The target is chloroplastic Protease Do-like 8 from flowering plants, possibly just one domain of it: MSYACQVVRAGLNIEIAPDLIANQLNVRNGALILQVPGNSLAAKAGLLPTTRGFAGNIVLGDIIEAVDGKPVRSKADLYKALDNYNIGDEVRLKIRRGNENMELSIALEEKDS

The starting binder is a 123-residue nanobody: QVQLQESGGGLVQAGGSLRLTCALSERIPNLLEDGWFRQPPGKEREFVASLAWGDGGTHYTDSVKGRFTISRDNAENTLYLQMNSLKTEDTAVYYCAAQVYDLRSSNLIKIYWGQGTQVTVSS

Structure prediction before any mutation:
Amino acid sequence: MSYACQVVRAGLNIEIAPDLIANQLNVRNGALILQVPGNSLAAKAGLLPTTRGFAGNIVLGDIIEAVDGKPVRSKADLYKALDNYNIGDEVRLKIRRGNENMELSIALEEKDS
Amino acid sequence: QVQLQESGGGLVQAGGSLRLTCALSERIPNLLEDGWFRQPPGKEREFVASLAWGDGGTHYTDSVKGRFTISRDNAENTLYLQMNSLKTEDTAVYYCAAQVYDLRSSNLIKIYWGQGTQVTVSS
């Protein structure tokens, strides 16, 4: 097994739903955001977490569908799309929030390992 | 700081209609959900209706389904509760609520409450 040069990876500092959980919530395309830490650049950019509503229902958070035009169909696609970026790079996210599509820009942070 | 103010309460005869208004003091970019709750005399506050920000999904407690409608005017930053076919058991103080993702809170999710408006339905 060759050992590649260790590089500190850039990321969004958010919790993305595992594919099984996303599928159970009927999210078949994109990366569903579960948690956004309050001190993150993702929070400052206005990304929304998945929450529990007043009626006890699930209120879905943002679903990431593209990074700088590169399609994101799953959690794995999101990580692949970010592999070539550095900490501090700004990316353009295409997200779905309910029935609306929107784009927002966010700087990448050190990925939590 | 977000403040919520209800209005439109009052005395109404059974079978009548009333429209409650909840004014939010500022636009809330991280609003997750709006809601209406009520507290009948001598009882605990109970859920009435909710409206999710993203998909516009609504939920209602069973006793008000088909009679009450929650809605929002984003341009006016205002939440409404249209109450039709009112019954004496709808008598309560009605509260609006907003569930917000708060960037500065350690809990991340914060609920803001209004001060309430009295609705009295007479037979």
């Amino acid at each position: 097994m060759s050992y590649a040069c260790q590089v500190v990876r850039a990321g969004l500092n958010i919790e993305i739903a595992p594919d099984l959980i996303a599928n159970q919530l009927n999210v078949r395309n994109g990366a569903l955001i579960l948690q956004v830490p309050g001190n993150s650049l993702a929070a400052k950019a206005g990304l929304l977490p998945t929450t529990r509503g007043f009626a006890g229902n699930i209120v879905l958070g943002d679903i990431i569908e593209a990074v700088d035009g590169k399609p994101v169909r799953s959690k794995a696609d999101l990580y692949k799309a970010l592999d070539n970026y550095n900490i501090g790079d700004e990316v353009r996210l295409k997200i779905r929030r309910g029935n609306e599509n929107m784009e927002l820009s966010i700087a990448l942070e050190e990925k939590d390992s | 700081q977000v403040q919520l103010q209800e209005s439109g309460g009052g005395l109404v005869q059974a079978g009548g209609s009333l429209r409650l208004t909840c004014a939010l003091s500022e636009r809330i970019p991280n609003l997750l959900e709006d809601g209406w709750f009520r507290q009948p005399p001598g009882k605990e506050r109970e859920f009435v209706a909710s409206l999710a920000w993203g998909d516009g999904g609504t939920h209602y407690t069973d006793s008000v389904k088909g009679r009450f409608t929650i809605s929002r005017d984003n341009a006016e930053n205002t939440l409404y509760l249209q109450m039709n076919s009112l019954k004496t058991e709808d008598t309560a103080v009605y509260y609006c609520a907003a569930q917000v993702y708060d960037l500065r809170s350690s809990n991340l999710i914060k609920i803001y409450w209004g001060q309430g408006t009295q609705v009295t339905v007479s037979s």

The site spans loops, strands and a little helix. The target's Phe54 sits on a loop, surrounded by the nanobody's Glu33, Phe37, Phe47, Ser50, Ala97, Gln99 and Ile111. Nearby, the target's Val36, Ala43, Leu48 and Pro49 offer a nonpolar patch to CDR1 and CDR3. Numbering runs sequentially along each chain, without an antibody scheme. All structures and binding outcomes here are computed, not measured.

The binder's Ser106, in CDR3, has no stable contact with the target. Does S106G make a better or a worse binder?

Result: Neither; predicted binding stays comparable. Glycine only grazes the target's Gly38, so little seems to be gained or lost. The starting design remains the current lead.

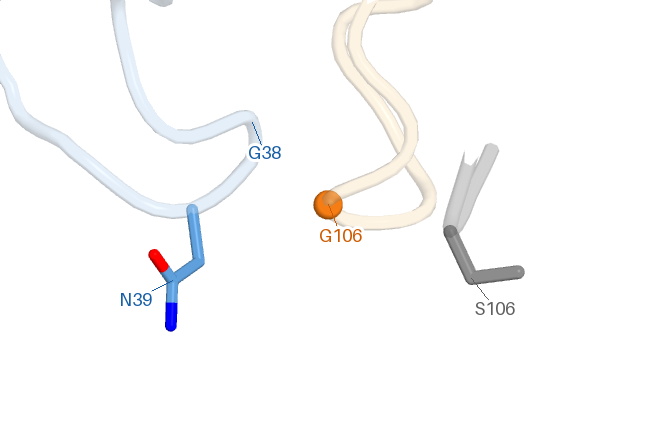
S106G beside the target's Gly38 and Asn39, with the old side chain in gray, the new one in orange and target residues in blue. Here and below, any dashes link polar atoms that lie close in one sampled model; the text goes by what most predictions agree on, which may be fewer bonds.

Gln99, in CDR3, rests against the target's Phe54. How would binding shift with Q99L?

Result: It is not expected to shift much. Leucine still meets Phe54, probably because it is similar in size. Elsewhere, the binder's Glu33 gains a hydrogen bond to target Asn57, while its Leu32 loses target Thr51. Glutamine stays.

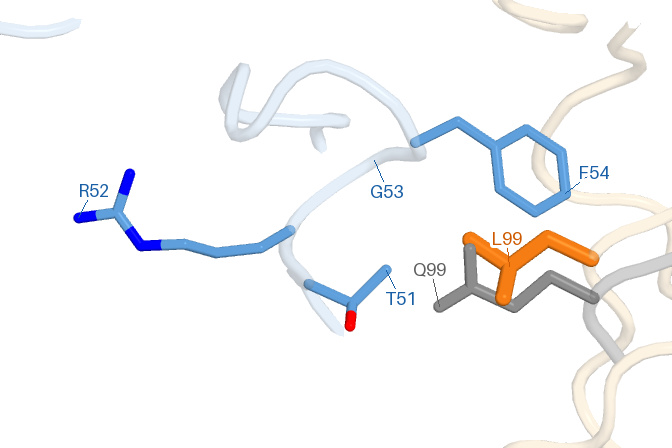
Q99L with the target's Thr51, Arg52, Gly53 and Phe54.

Asp34, in CDR1, only brushes the target's Phe54. Should we expect D34L to leave binding intact, or change it?

Result: Change it for the better, according to the prediction. Leucine also makes little contact with Phe54, but the binder's Leu108 now meets target Gly38. Replacing a charge with a nonpolar side chain may help the binding loops settle. This mutant becomes the current lead.

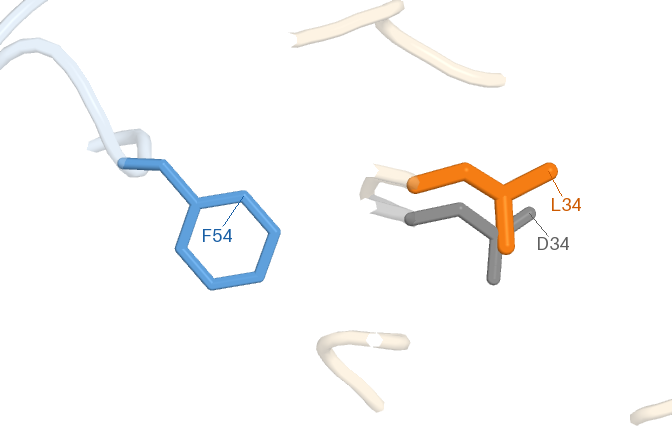
D34L with the target's Phe54.

Next door, Glu33 lies against the target's Gly53 and Phe54 and hydrogen-bonds to the Phe54 backbone. Is E33W predicted to strengthen or weaken binding?

Result: Predicted to weaken it greatly. No reliable bound arrangement emerges, so there are no new contacts to read. Tryptophan probably adds too much bulk and cannot replace glutamate as a hydrogen-bond acceptor. Glu33 stays.

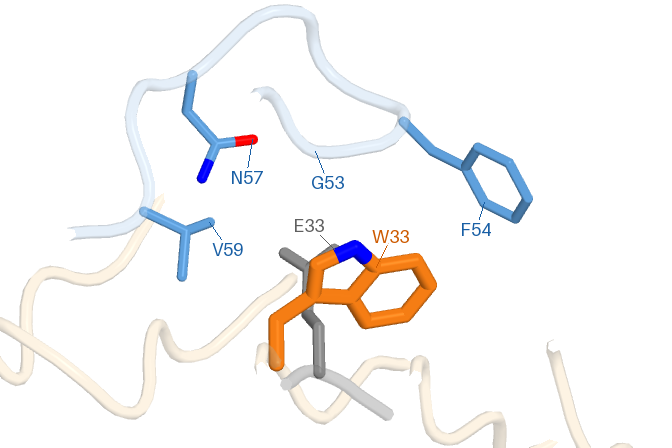
E33W with the target's Gly53, Phe54, Asn57 and Val59.

The current lead's Leu34 makes only glancing contact with the target's Phe54. Does the L34N mutant bind more tightly?

Result: No, it is predicted to bind less tightly. Asparagine grazes Phe54 too, but binder Leu108 loses target Gly38. Leucine outperforms both aspartate and asparagine, which suggests that nonpolar character matters more than simply removing a charge. Leucine is kept.

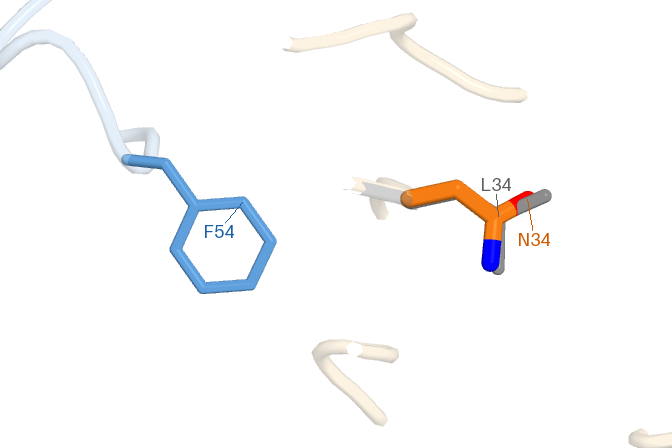
L34N with the target's Phe54.

The binder's Ala97, at the base of CDR3, sits against the target's Phe54. What does A97W do to the interaction?

Result: It greatly loosens the modelled interaction. The nanobody can no longer be placed with confidence. Alanine likely leaves room for the target's ring, and tryptophan would fill that room itself. The mutation is dropped.

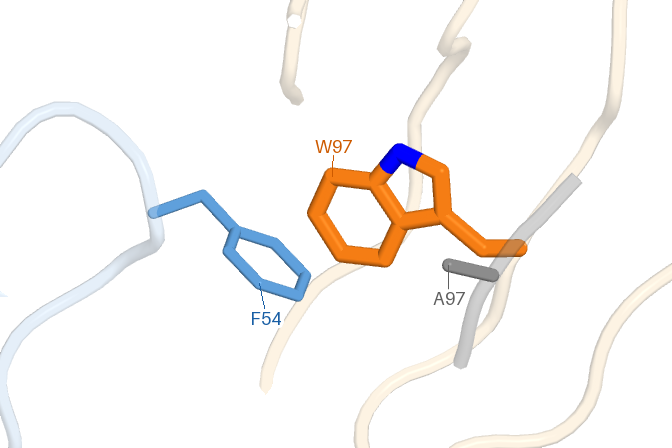
A97W with the target's Phe54.

Gly35, in CDR1, just reaches the target's Phe54. Does G35N turn the current lead into a better or a worse binder?

Result: A far worse binder, as predicted. The complex has no dependable structure. Glycine lacks a side chain, so asparagine may push a polar group into space that Phe54 needs. Glycine stays.

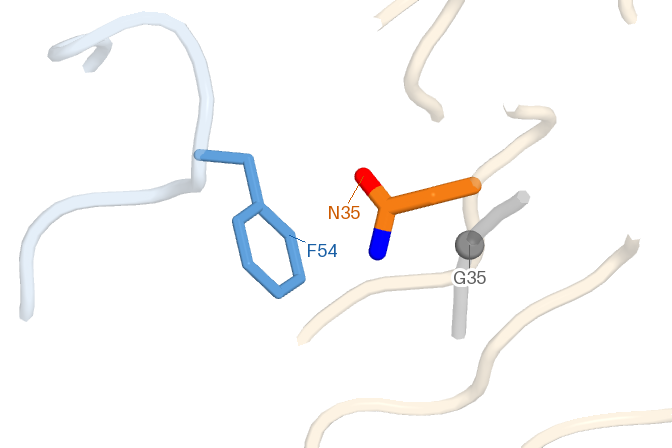
G35N with the target's Phe54.

How would binding shift if that same Gly35, at the fringe of the target's Phe54, took on a ring through G35H?

Result: It is expected to weaken sharply. Again, no trustworthy bound structure appears. An amide and a ring both fare badly, pointing to a shortage of space, although smaller side chains are untested. The current lead is unchanged.

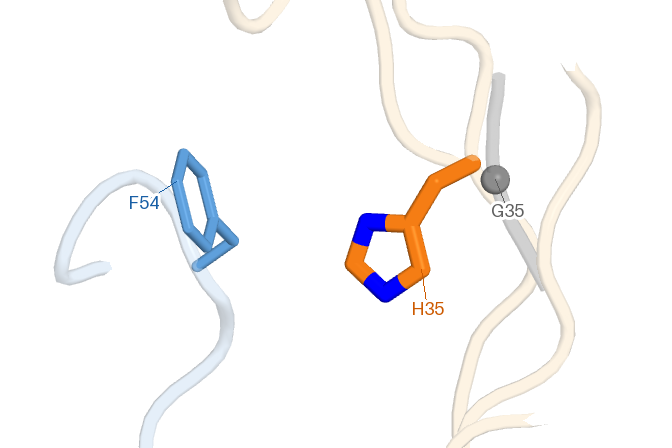
G35H with the target's Phe54.

The binder's Gly54, in CDR2, skims the target's Arg97, Gly98 and Asn99. Should G54S leave binding intact, or change it?

Result: Predicted binding is left intact. Serine skims the same residues, plus target Val59 and Leu60. This edge seems to have room for a small side chain without rewarding it, and the mutation is not carried forward.

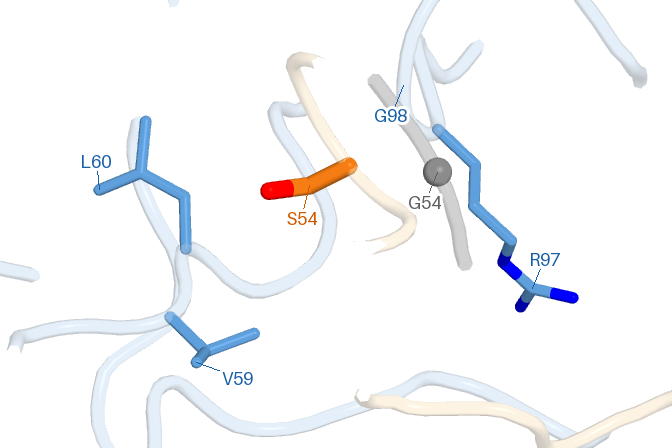
G54S with the target's Val59, Leu60, Arg97 and Gly98.

Tyr101, in CDR3, lies across the target's Val36, Leu48 and Pro49 and hydrogen-bonds to the Val36 backbone. Is Y101L predicted to strengthen or weaken binding?

Result: Predicted to weaken it. Leucine keeps only the Pro49 contact, and binder Leu108 loses target Gly38. Either the reduced coverage of the patch or the missing hydrogen bond could be responsible; this mutant cannot separate them. Tyrosine stays.

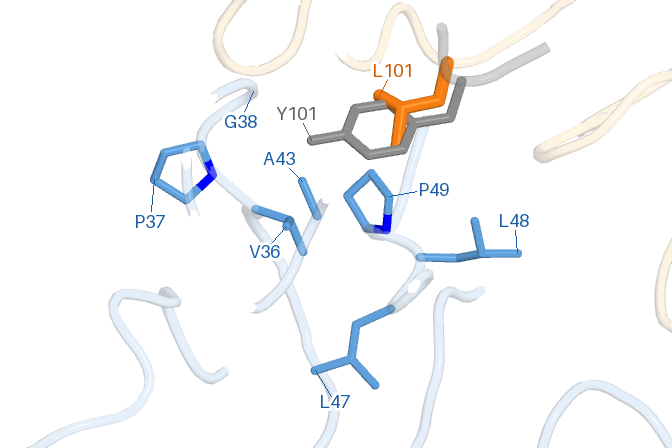
Y101L with target residues including Val36, Ala43, Leu48 and Pro49.

The binder's Gln99 flanks the target's Phe54. Does the Q99F mutant bind more tightly than the current lead?

Result: No, much less tightly in the prediction. Phenylalanine still meets Phe54, and binder Glu33 gains a hydrogen bond to target Asn57, so the contacts do not explain the drop. Since leucine is tolerated, the larger, rigid ring may be the problem. Glutamine is retained.

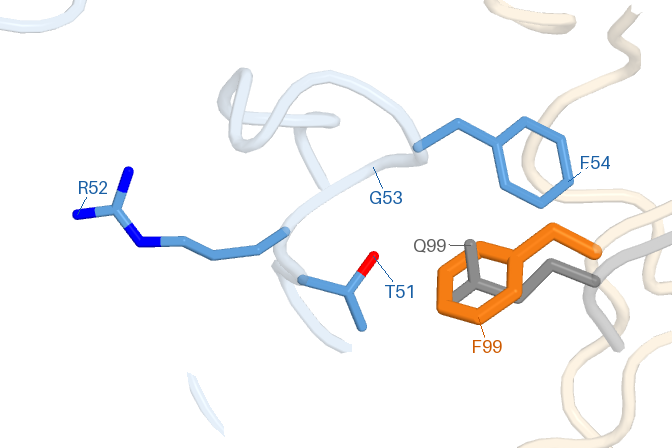
Q99F with the target's Thr51, Arg52, Gly53 and Phe54.

Leu103, in CDR3, leans on the target's helical Ala43 and neighbouring Lys44. What does L103P do to the interaction?

Result: It tightens the predicted interaction. Proline keeps Ala43 and trades Lys44 for target Gly38. Binder Glu33 gains the hydrogen bond to target Asn57, while binder Leu108 loses Gly38. Proline's compact ring may suit this surface while steadying the loop. The current lead now carries D34L and L103P.

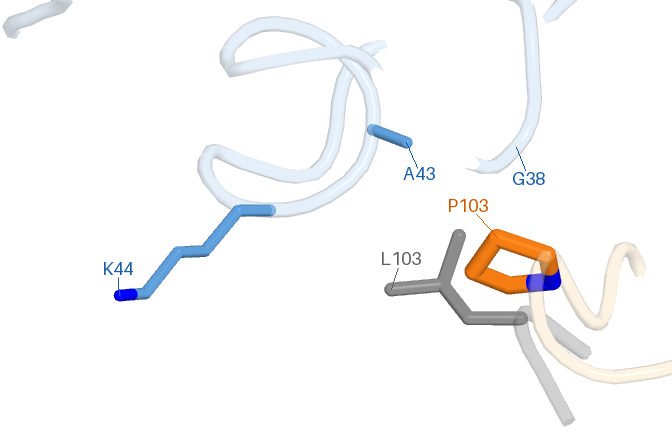
L103P with the target's Gly38, Ala43 and Lys44.

With proline in CDR3, the binder's Gln99 still touches the target's Phe54. How would binding shift with Q99F in this setting?

Result: It is predicted to weaken severely. Phenylalanine reaches target Gly53 as well as Phe54, but binder Tyr101 loses a contact with target Ala43 that the current lead has. The ring may crowd the loop in both backgrounds, and it is again discarded.

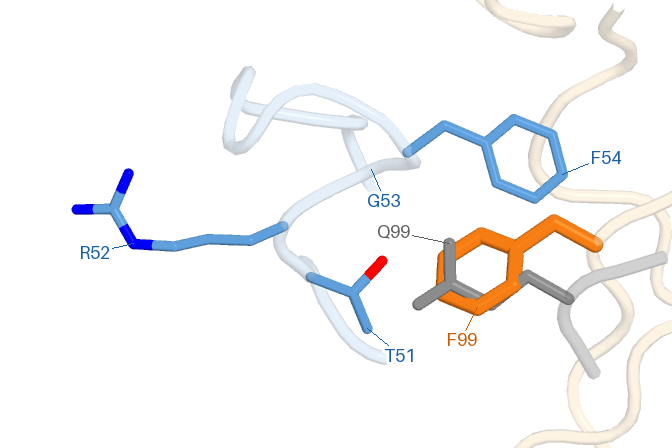
Q99F with the target's Thr51 through Phe54.

The binder's Tyr101 now covers the target's Val36, Ala43, Leu48 and Pro49, still hydrogen-bonding to the Val36 backbone. Should we expect Y101F to change binding?

Result: No, computed binding stays about the same. Phenylalanine gives up the hydrogen bond but covers the same residues. Set beside Y101L, this suggests that the aromatic ring matters more than the hydroxyl. With no clear gain, tyrosine remains.

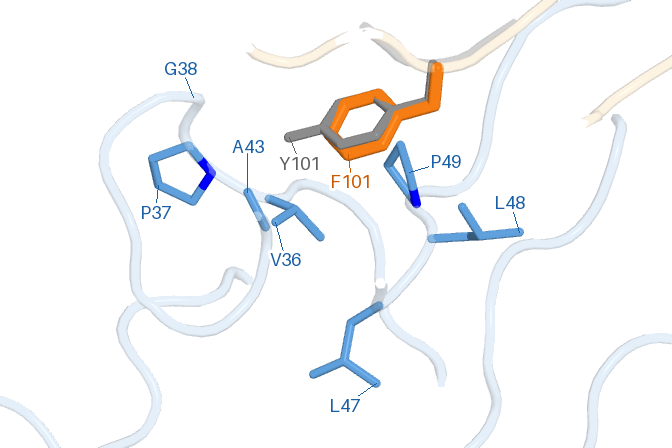
Y101F with target residues including Val36, Ala43, Leu48 and Pro49.

Ile111, late in CDR3, presses against the target's Phe54. Is I111A predicted to strengthen or weaken binding?

Result: Predicted to weaken it. Alanine makes no lasting contact with the target. It is probably too short to reach Phe54, leaving the ring less enclosed. Isoleucine is kept.

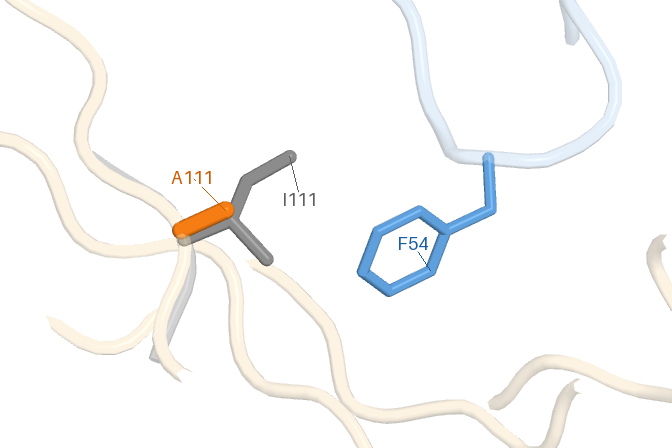
I111A with the target's Phe54.

The binder's Ser106 still has no consistent partner on the target. Does S106G, now alongside D34L and L103P, give tighter binding than the current lead?

Result: No, predicted binding is weaker. Glycine has no steady partner either, so contacts offer no explanation. Extra flexibility may cost more in the altered loop, given that the same mutation is neutral in the starting design. Serine stays.

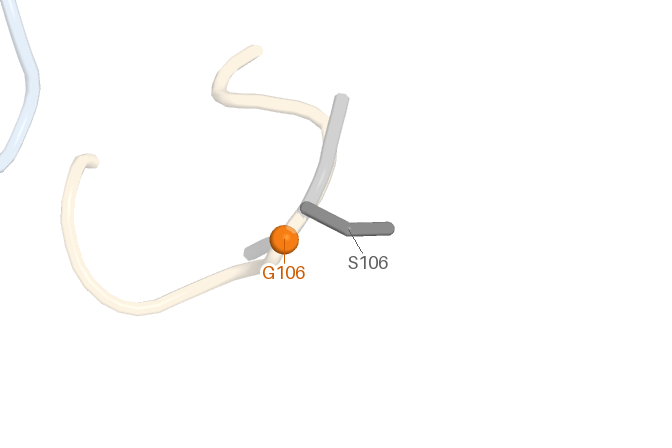
S106G, with no target residue close enough to be drawn.

The best design overall carries D34L and L103P and is predicted to bind far better than the start, with a confidently modelled interface: QVQLQESGGGLVQAGGSLRLTCALSERIPNLLELGWFRQPPGKEREFVASLAWGDGGTHYTDSVKGRFTISRDNAENTLYLQMNSLKTEDTAVYYCAAQVYDPRSSNLIKIYWGQGTQVTVSS

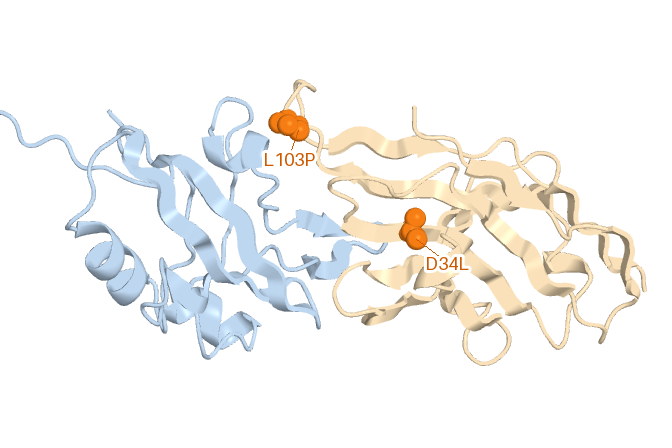
The final complex, with the target in pale blue, the binder in pale orange and the D34L and L103P side chains as orange spheres.

What does this target want from a binder? Above all, the predictions favor a snug, uncrowded pocket for its Phe54. The binder lines that pocket with framework Phe37 and Phe47, plus Ser50, Ala97, Gln99 and Ile111. They favor glycine at 35, a small residue at 97, a medium-sized one such as glutamine or leucine at 99, and a nonpolar side chain long enough to reach from 111. Glutamate suits position 33, where it hydrogen-bonds to the target's Asn57 and the backbone of Phe54.

On the neighbouring nonpolar patch, the predictions favor an aromatic ring at binder position 101, with or without a hydroxyl, and proline over leucine at 103. They also prefer leucine to aspartate or asparagine at 34, despite its slight contact with the target.

The changes to avoid, by these predictions, are added bulk at binder positions 33, 35, 97 and 99, shorter side chains at 101 and 111, and glycine at 106 once Leu34 and Pro103 are in place.